# Shaping a minibinder against SufU

A tyrosine on a helix of SufU, a bacterial zinc-dependent sulfurtransferase, offers a binder both a ring to lean on and a hydroxyl for hydrogen bonding. Around it lie leucines and many acidic side chains, and we approach them with a minibinder of 65 residues. All the structures here are modeled, and every effect on binding is an estimate that no experiment has tested.

Our target: MSELEDLYREVILDHSRRPIGRGDVSGAAVTHHELNPSCGDEITVGLSVDGDRIAGITWEGQGCSISMASASVMTSLLDGMPRPEAQALIEEFRTMLRSRGGGAEPSEELGDAAAFQGVARYVMRVKCAMLAWVALEACLLQTEA

Our starting binder: QSDFERAARAIRRDEEIMRDLLPLYRKLKRELRRDPGNPALRQAIKRLRSKLVFLAARIEAARAQ

Structure prediction before any mutation:
């Protein structure tokens, strides 16, 4: 077991034990629900914006530690970010997970989200790690309509 | 070839940086246990972990090429 795997596990554990943004989404300006039909993991993301900037992210749901930790990391990374930057990071995260780390070099802006590159190799599917990010992306699109 | 050589140099550089930063990260985590309410220390640990995670992911991406 490498020190790299230990770092990835620390990210997952920290975010599983103290999830950032987990709470009641009913106060958000828009919400969107996603379900992973393969395992039954589900999450609802709530989003508030202020102009072209994310003003708040909340989420609630049930699922495996990967799905929940990913939602927490997403919130920590993207909350407060300009909308175009958030959309670009969502796409970068998706690309990283689909390539399982074999594609383009990850940007430093992914921060702790890069930890999911290592975890996705074992048993978890890309869909589990992406669940919250897909929901947030849908929320962002709603705010543009 | 050129891509192989570039990847190998990038990996070595990143591994050297991680080797220098990991002891600092572990030291700061020990310090936080003694001062758990210190916000500057929490922020420093968060930034350092994000950097280390990024380096780890970049090494893995380069090795997969």
């Amino acid at each position: 077991m490498s020190e790299l795997e230990d770092l990835y596990r620390e990210v997952i554990l920290d975010h599983s034990r103290r999830p950032i943004g987990r709470g009641d989404v009913s106060g958000a300006a828009v919400t969107h629900h996603e379900l992973n039909p393969s395992c039954g993991d589900e999450i609802t993301v709530g989003l508030s914006v202020d102009g072209d900037r994310i003003a708040g992210i909340t989420w609630e749901g049930q699922g495996c530690s990967i799905s929940m930790a990913s939602a927490s990391v997403m919130t920590s990374l993207l909350d407060g970010m300009p909308r175009p930057e958030a959309q670009a990071l969502i796409e970068e995260f998706r690309t990283m997970l689909r390539s399982r780390g074999g594609g383009a070099e990850p940007s430093e802006e992914l921060g702790d989200a890069a930890a999911f590159q290592g975890v996705a190799r074992y048993v978890m599917r890309v869909k589990c790690a992406m669940l919250a990010w897909v929901a947030l992306e849908a929320c962002l699109l709603q705010t543009e309509a | 070839q050129s891509d192989f050589e570039r990847a190998a140099r990038a990996i070595r550089r990143d591994e050297e940086i991680m080797r220098d930063l990991l002891p600092l990260y572990r030291k700061l985590k020990r310090e936080l246990r003694r001062d758990p309410g210190n916000p500057a220390l929490r922020q420093a640990i968060k930034r350092l972990r994000s950097k280390l995670v990024f380096l780890a992911a970049r090494i893995e991406a380069a090795r997969a090429q």

The tyrosine is the target's Tyr8, and the second of the binder's two helices lies against it. Each candidate is made from the best design so far, the working design, and compared with it.

1. The A57N, E60Y variant shows poorer predicted binding. On helix 2, Asn57 keeps alanine's backbone hydrogen bond to target Tyr8 and adds side-chain bonds to Tyr8, Gln117 and the Ala114 backbone. Tyr60 touches target Met1, Leu4 and Arg121, among others, but gives up glutamate's hydrogen bond to Tyr8 and salt bridge to Arg121. The added bulk may crowd this spot, though we cannot blame either change alone.

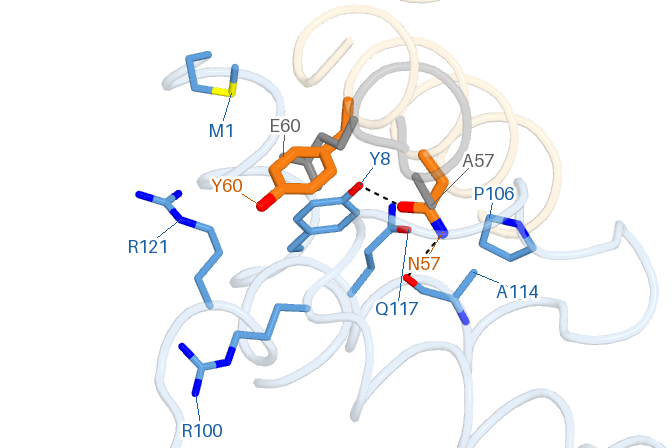
A57N and E60Y, with old side chains in gray, new ones in orange, and target residues including Tyr8, Gln117 and Arg121 in blue. These views use one predicted model apiece and draw its polar contacts as dashes; the text follows the consensus of the predictions, so the two can differ.

2. For R58N, predicted affinity is compromised. Arg58, on helix 2, rests against target Glu105, whereas with asparagine the binder cannot be placed reliably. A short, neutral side chain probably suits this acidic neighbor less than a long, positive one.

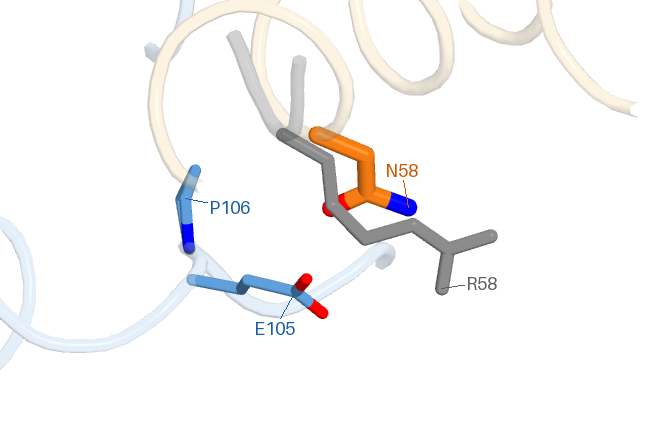
R58N with target Glu105 and Pro106.

3. A64S appears inconsequential for modeled binding. At the end of helix 2, alanine and serine alike only graze target Gly101 and Gly102, so the added hydroxyl seems to have little to do. We keep alanine.

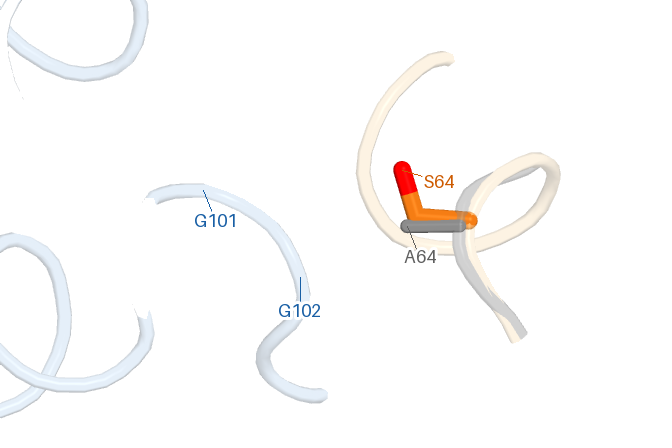
A64S with target Gly101 and Gly102.

4. Variant E60D behaves as an improved binder in the prediction. Aspartate keeps the hydrogen bond to target Tyr8 but loses glutamate's packing against that residue and its salt bridge to Arg121. Meanwhile, binder Ile59 comes into contact with target Leu4. Perhaps the shorter side chain lets the helix settle more comfortably, since the lost contacts alone would suggest the opposite result. We carry E60D forward.

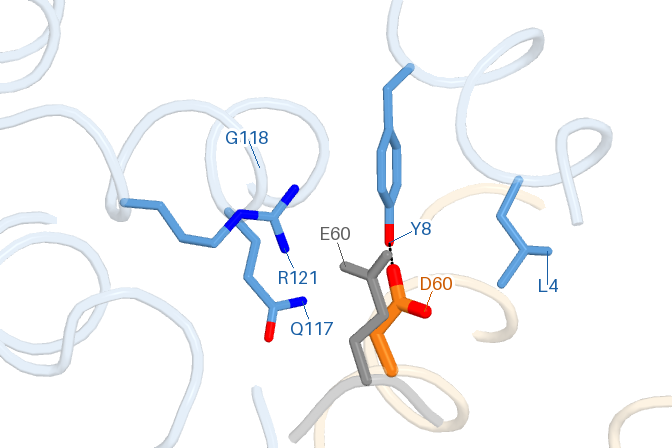
E60D with target Leu4, Tyr8, Gln117 and Arg121.

5. With F54Y, the binder is predicted to be on par with the working design. Either ring, projecting from helix 2, lies against target Ser107 and Glu108, and the hydroxyl finds no hydrogen-bonding partner there. Phenylalanine stays.

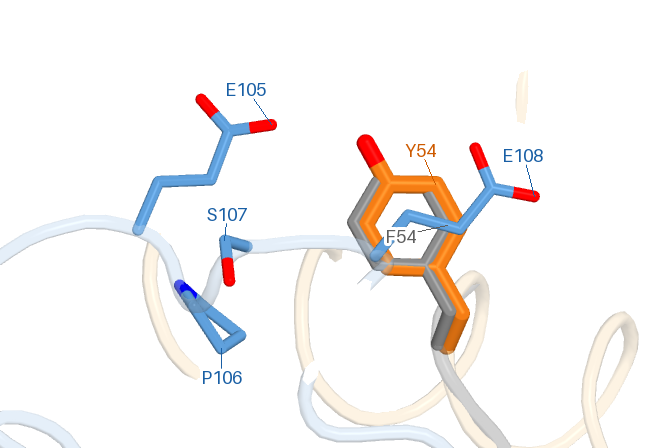
F54Y with the target stretch from Glu105 to Glu108.

6. The R49A, L52F variant shows far poorer predicted binding. In the working design, helix 2 uses Arg49 to touch target Val11 and form salt bridges with Asp14 and Asp112, and Leu52 to meet target Leu7. The candidate has no trustworthy bound arrangement. Removing the charge, wedging in a ring, or both could be responsible.

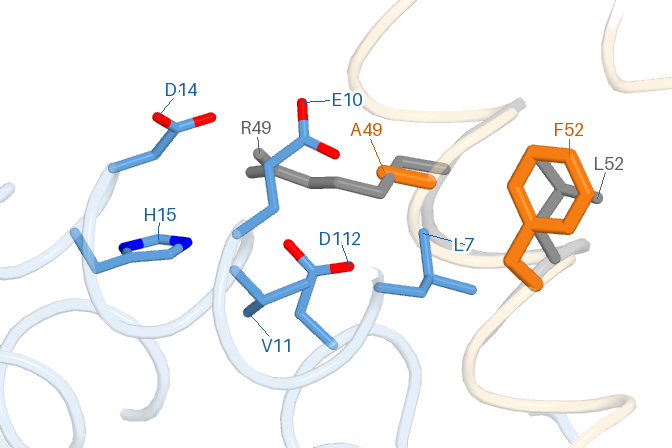
R49A and L52F laid onto the earlier design's pose, with target Leu7, Val11, Asp14 and Asp112.

7. For D60P, predicted affinity is severely compromised. Asp60 hydrogen-bonds to target Tyr8, and with proline no dependable complex emerges. Proline's side chain cannot make that bond, and its missing backbone amide hydrogen may also unsettle helix 2.

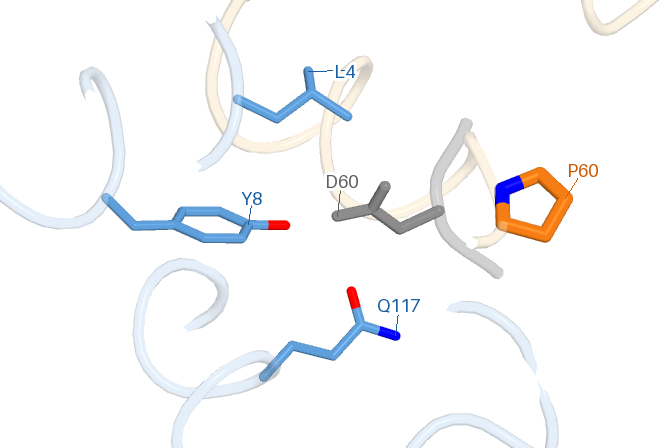
D60P with target Leu4, Tyr8 and Gln117.

8. L52W appears highly detrimental to modeled binding. Leu52 sits against target Leu7, while tryptophan leaves the binder's placement uncertain. Both candidates with a ring here fare badly, which suggests limited room, although only this one isolates the position.

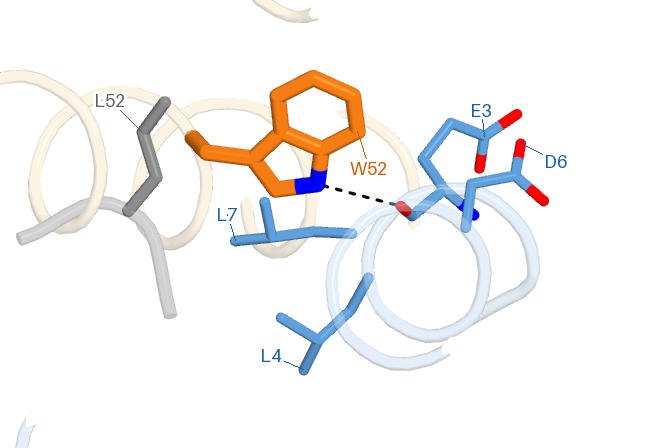
L52W with target Glu3, Leu4, Asp6 and Leu7.

9. Variant M18F, R47K behaves as an improved binder in the prediction. On helix 1, Met18 touches target Leu4, and Phe18 reaches both Leu4 and Leu7. Binder Arg26 also gains a salt bridge to target Glu10, though binder Asp60 now sits near the like charge of target Glu5. Position 47, on helix 2, makes no lasting contact before or after. Better coverage of the leucines is the plausible explanation, but the changes are not tested separately. We carry both forward.

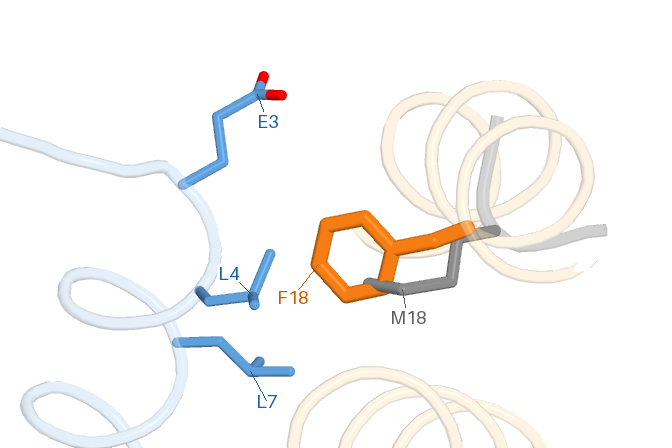
M18F with target Glu3, Leu4 and Leu7.

10. With R58K, we expect binding on par with the working design. Arg58 by now forms a salt bridge with target Glu105 as well as resting against it, and lysine keeps only the packing. Recalling asparagine, we may infer that length or positive charge matters more than that particular bridge. Arginine stays.

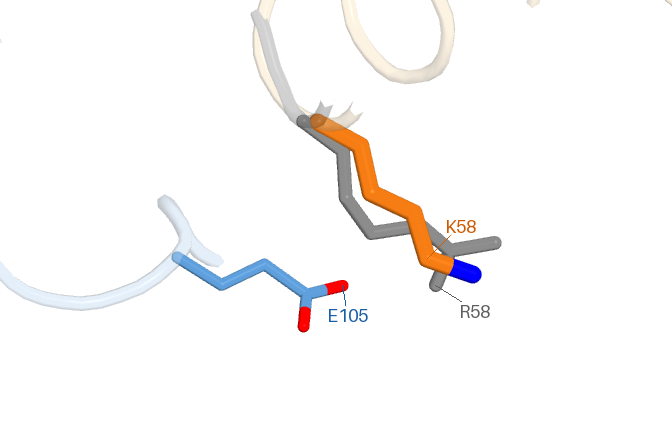
R58K with target Glu105.

11. The R34A variant shows essentially unchanged predicted binding. This helix 1 position has no consistent contact with SufU in either form, so there is apparently little to lose. We keep arginine.

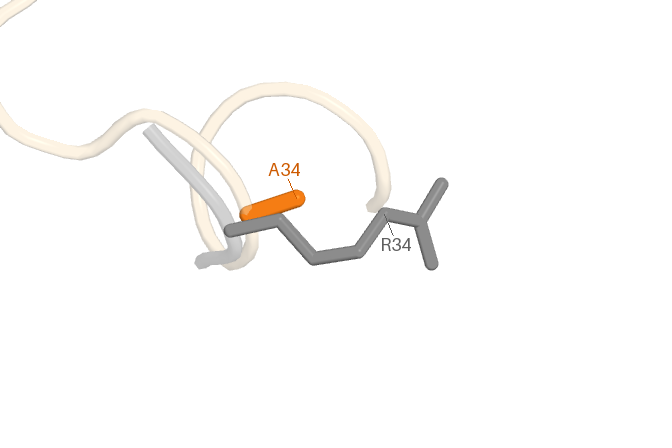
R34A, with no target residue close enough to draw.

12. For D20R, predicted affinity is about the same. The charge reverses, but neither side chain engages the target steadily from this spot on helix 1. Aspartate stays.

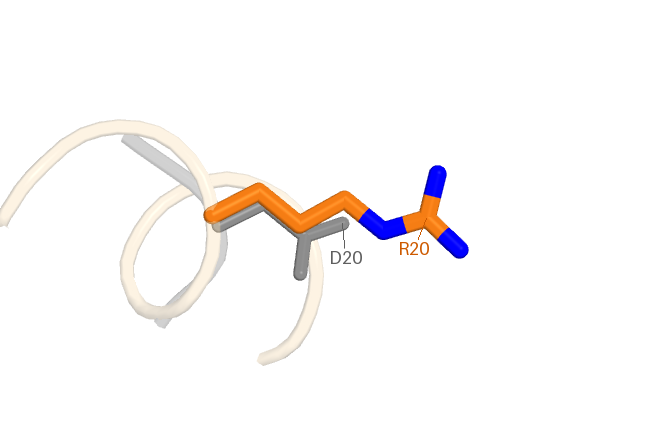
D20R, with no target residue near enough to show.

13. R19Q together with S50T appears detrimental to modeled binding. On helix 1, Arg19 has no stable target partner, while Gln19 hydrogen-bonds to target Glu3. On helix 2, Ser50 brushes target Gly111, and Thr50 brushes Glu108 as well. These contacts do not explain the decline, and we learn that a new hydrogen bond is no guarantee of progress.

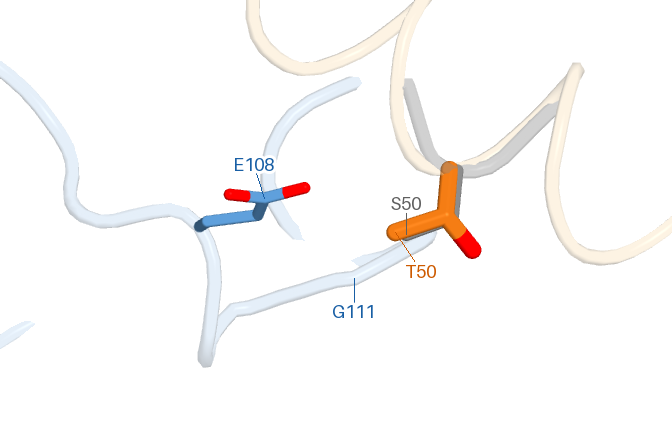
S50T with target Glu108 and Gly111.

14. Variant L22Y, A56Y behaves as a severely compromised binder in the prediction. Each tyrosine keeps its predecessor's neighbors: target Glu3 for position 22 on helix 1, and target Leu4 and Tyr8 for position 56 on helix 2. But the binder's backbone loses its hydrogen bonds from positions 56 and 57 to Tyr8, and from 57 to target Gln117. A ring replacing Ala56 may pry the helices apart, though L22Y could contribute.

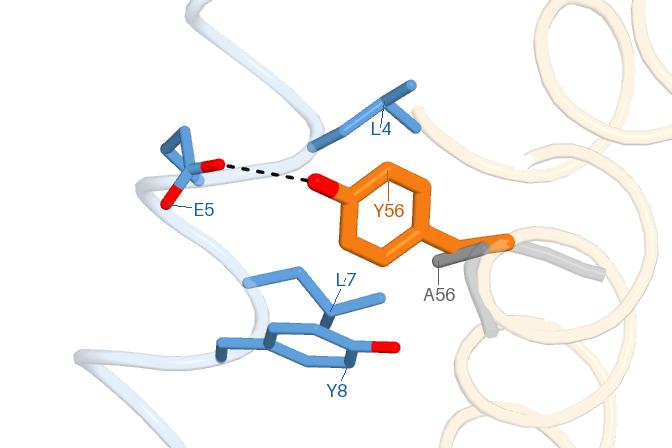
A56Y with target Leu4, Glu5, Leu7 and Tyr8.

15. With Q65T, computed binding is on par with the working design. The binder's terminal glutamine hydrogen-bonds to the backbone of target Gly103, which threonine only skims. A bond at a presumably mobile chain end may be worth little. We keep glutamine.

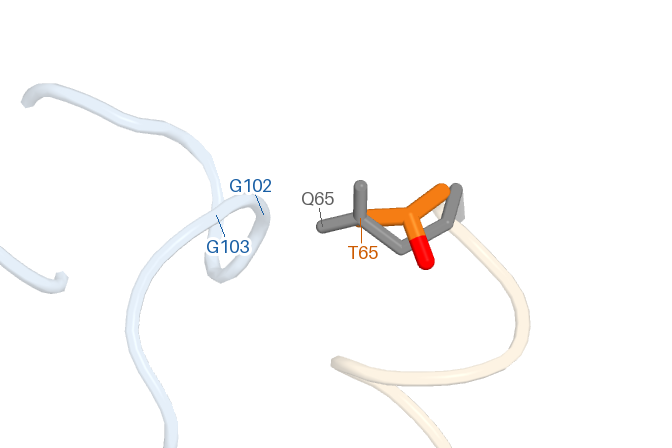
Q65T with target Gly102 and Gly103.

16. The A62L variant shows better predicted binding. Ala62, late in helix 2, makes no sustained contact, whereas leucine reaches target Glu105, whose carbon atoms offer a packing surface despite its charge. Binder Phe54 and Arg58 gain contact with target Pro106, while Arg58 loses its salt bridge to Glu105. Broader packing along this loop seems to outweigh that loss, and we keep the change.

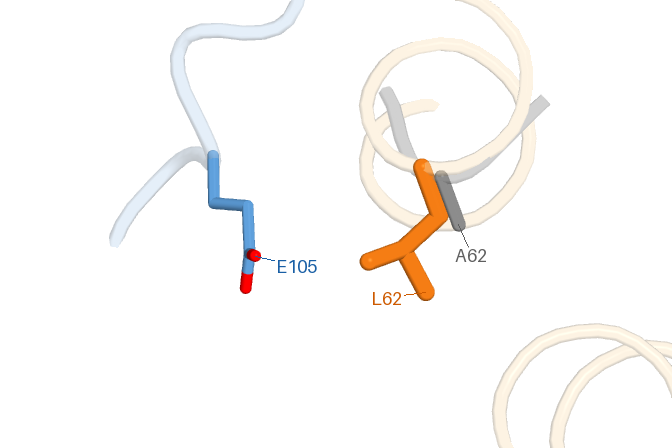
A62L with target Glu105.

The best design overall therefore carries M18F, R47K, E60D and A62L. It is predicted to bind far better than the start, and its interface is modeled with confidence.

Our final binder: QSDFERAARAIRRDEEIFRDLLPLYRKLKRELRRDPGNPALRQAIKKLRSKLVFLAARIDALRAQ

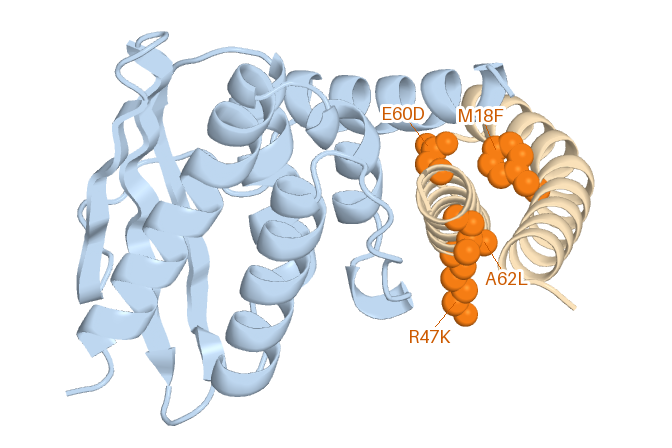
The final complex, with the target in pale blue, the binder in pale orange, and side chains that differ from the start as orange spheres.

So what does SufU want from a binder? The predictions favor nonpolar cover for target Leu4 and Leu7, supplied by binder Phe18, Val53 and Ile59. Around target Tyr8, they favor a close approach, with small residues at binder positions 56 and 57 and a short hydrogen-bond acceptor, aspartate, at 60. Along target Glu105 to Glu108, they favor a ring at binder position 54, a long positive side chain at 58 and leucine at 62. Binder Arg26, Lys29 and Arg49 supply positive partners for the target's acidic Glu10, Asp14 and Asp112.

The predictions argue against tryptophan at binder position 52, asparagine at 58 and proline at 60. Less certainly, because those changes come in pairs, they also discourage enlarging Ala56 or Ala57 and removing Arg49. The changes tried at binder positions 20, 34, 64 and 65 make little predicted difference. Overall, the modeled site favors extra packing where there is room, and compact side chains where the helices already meet.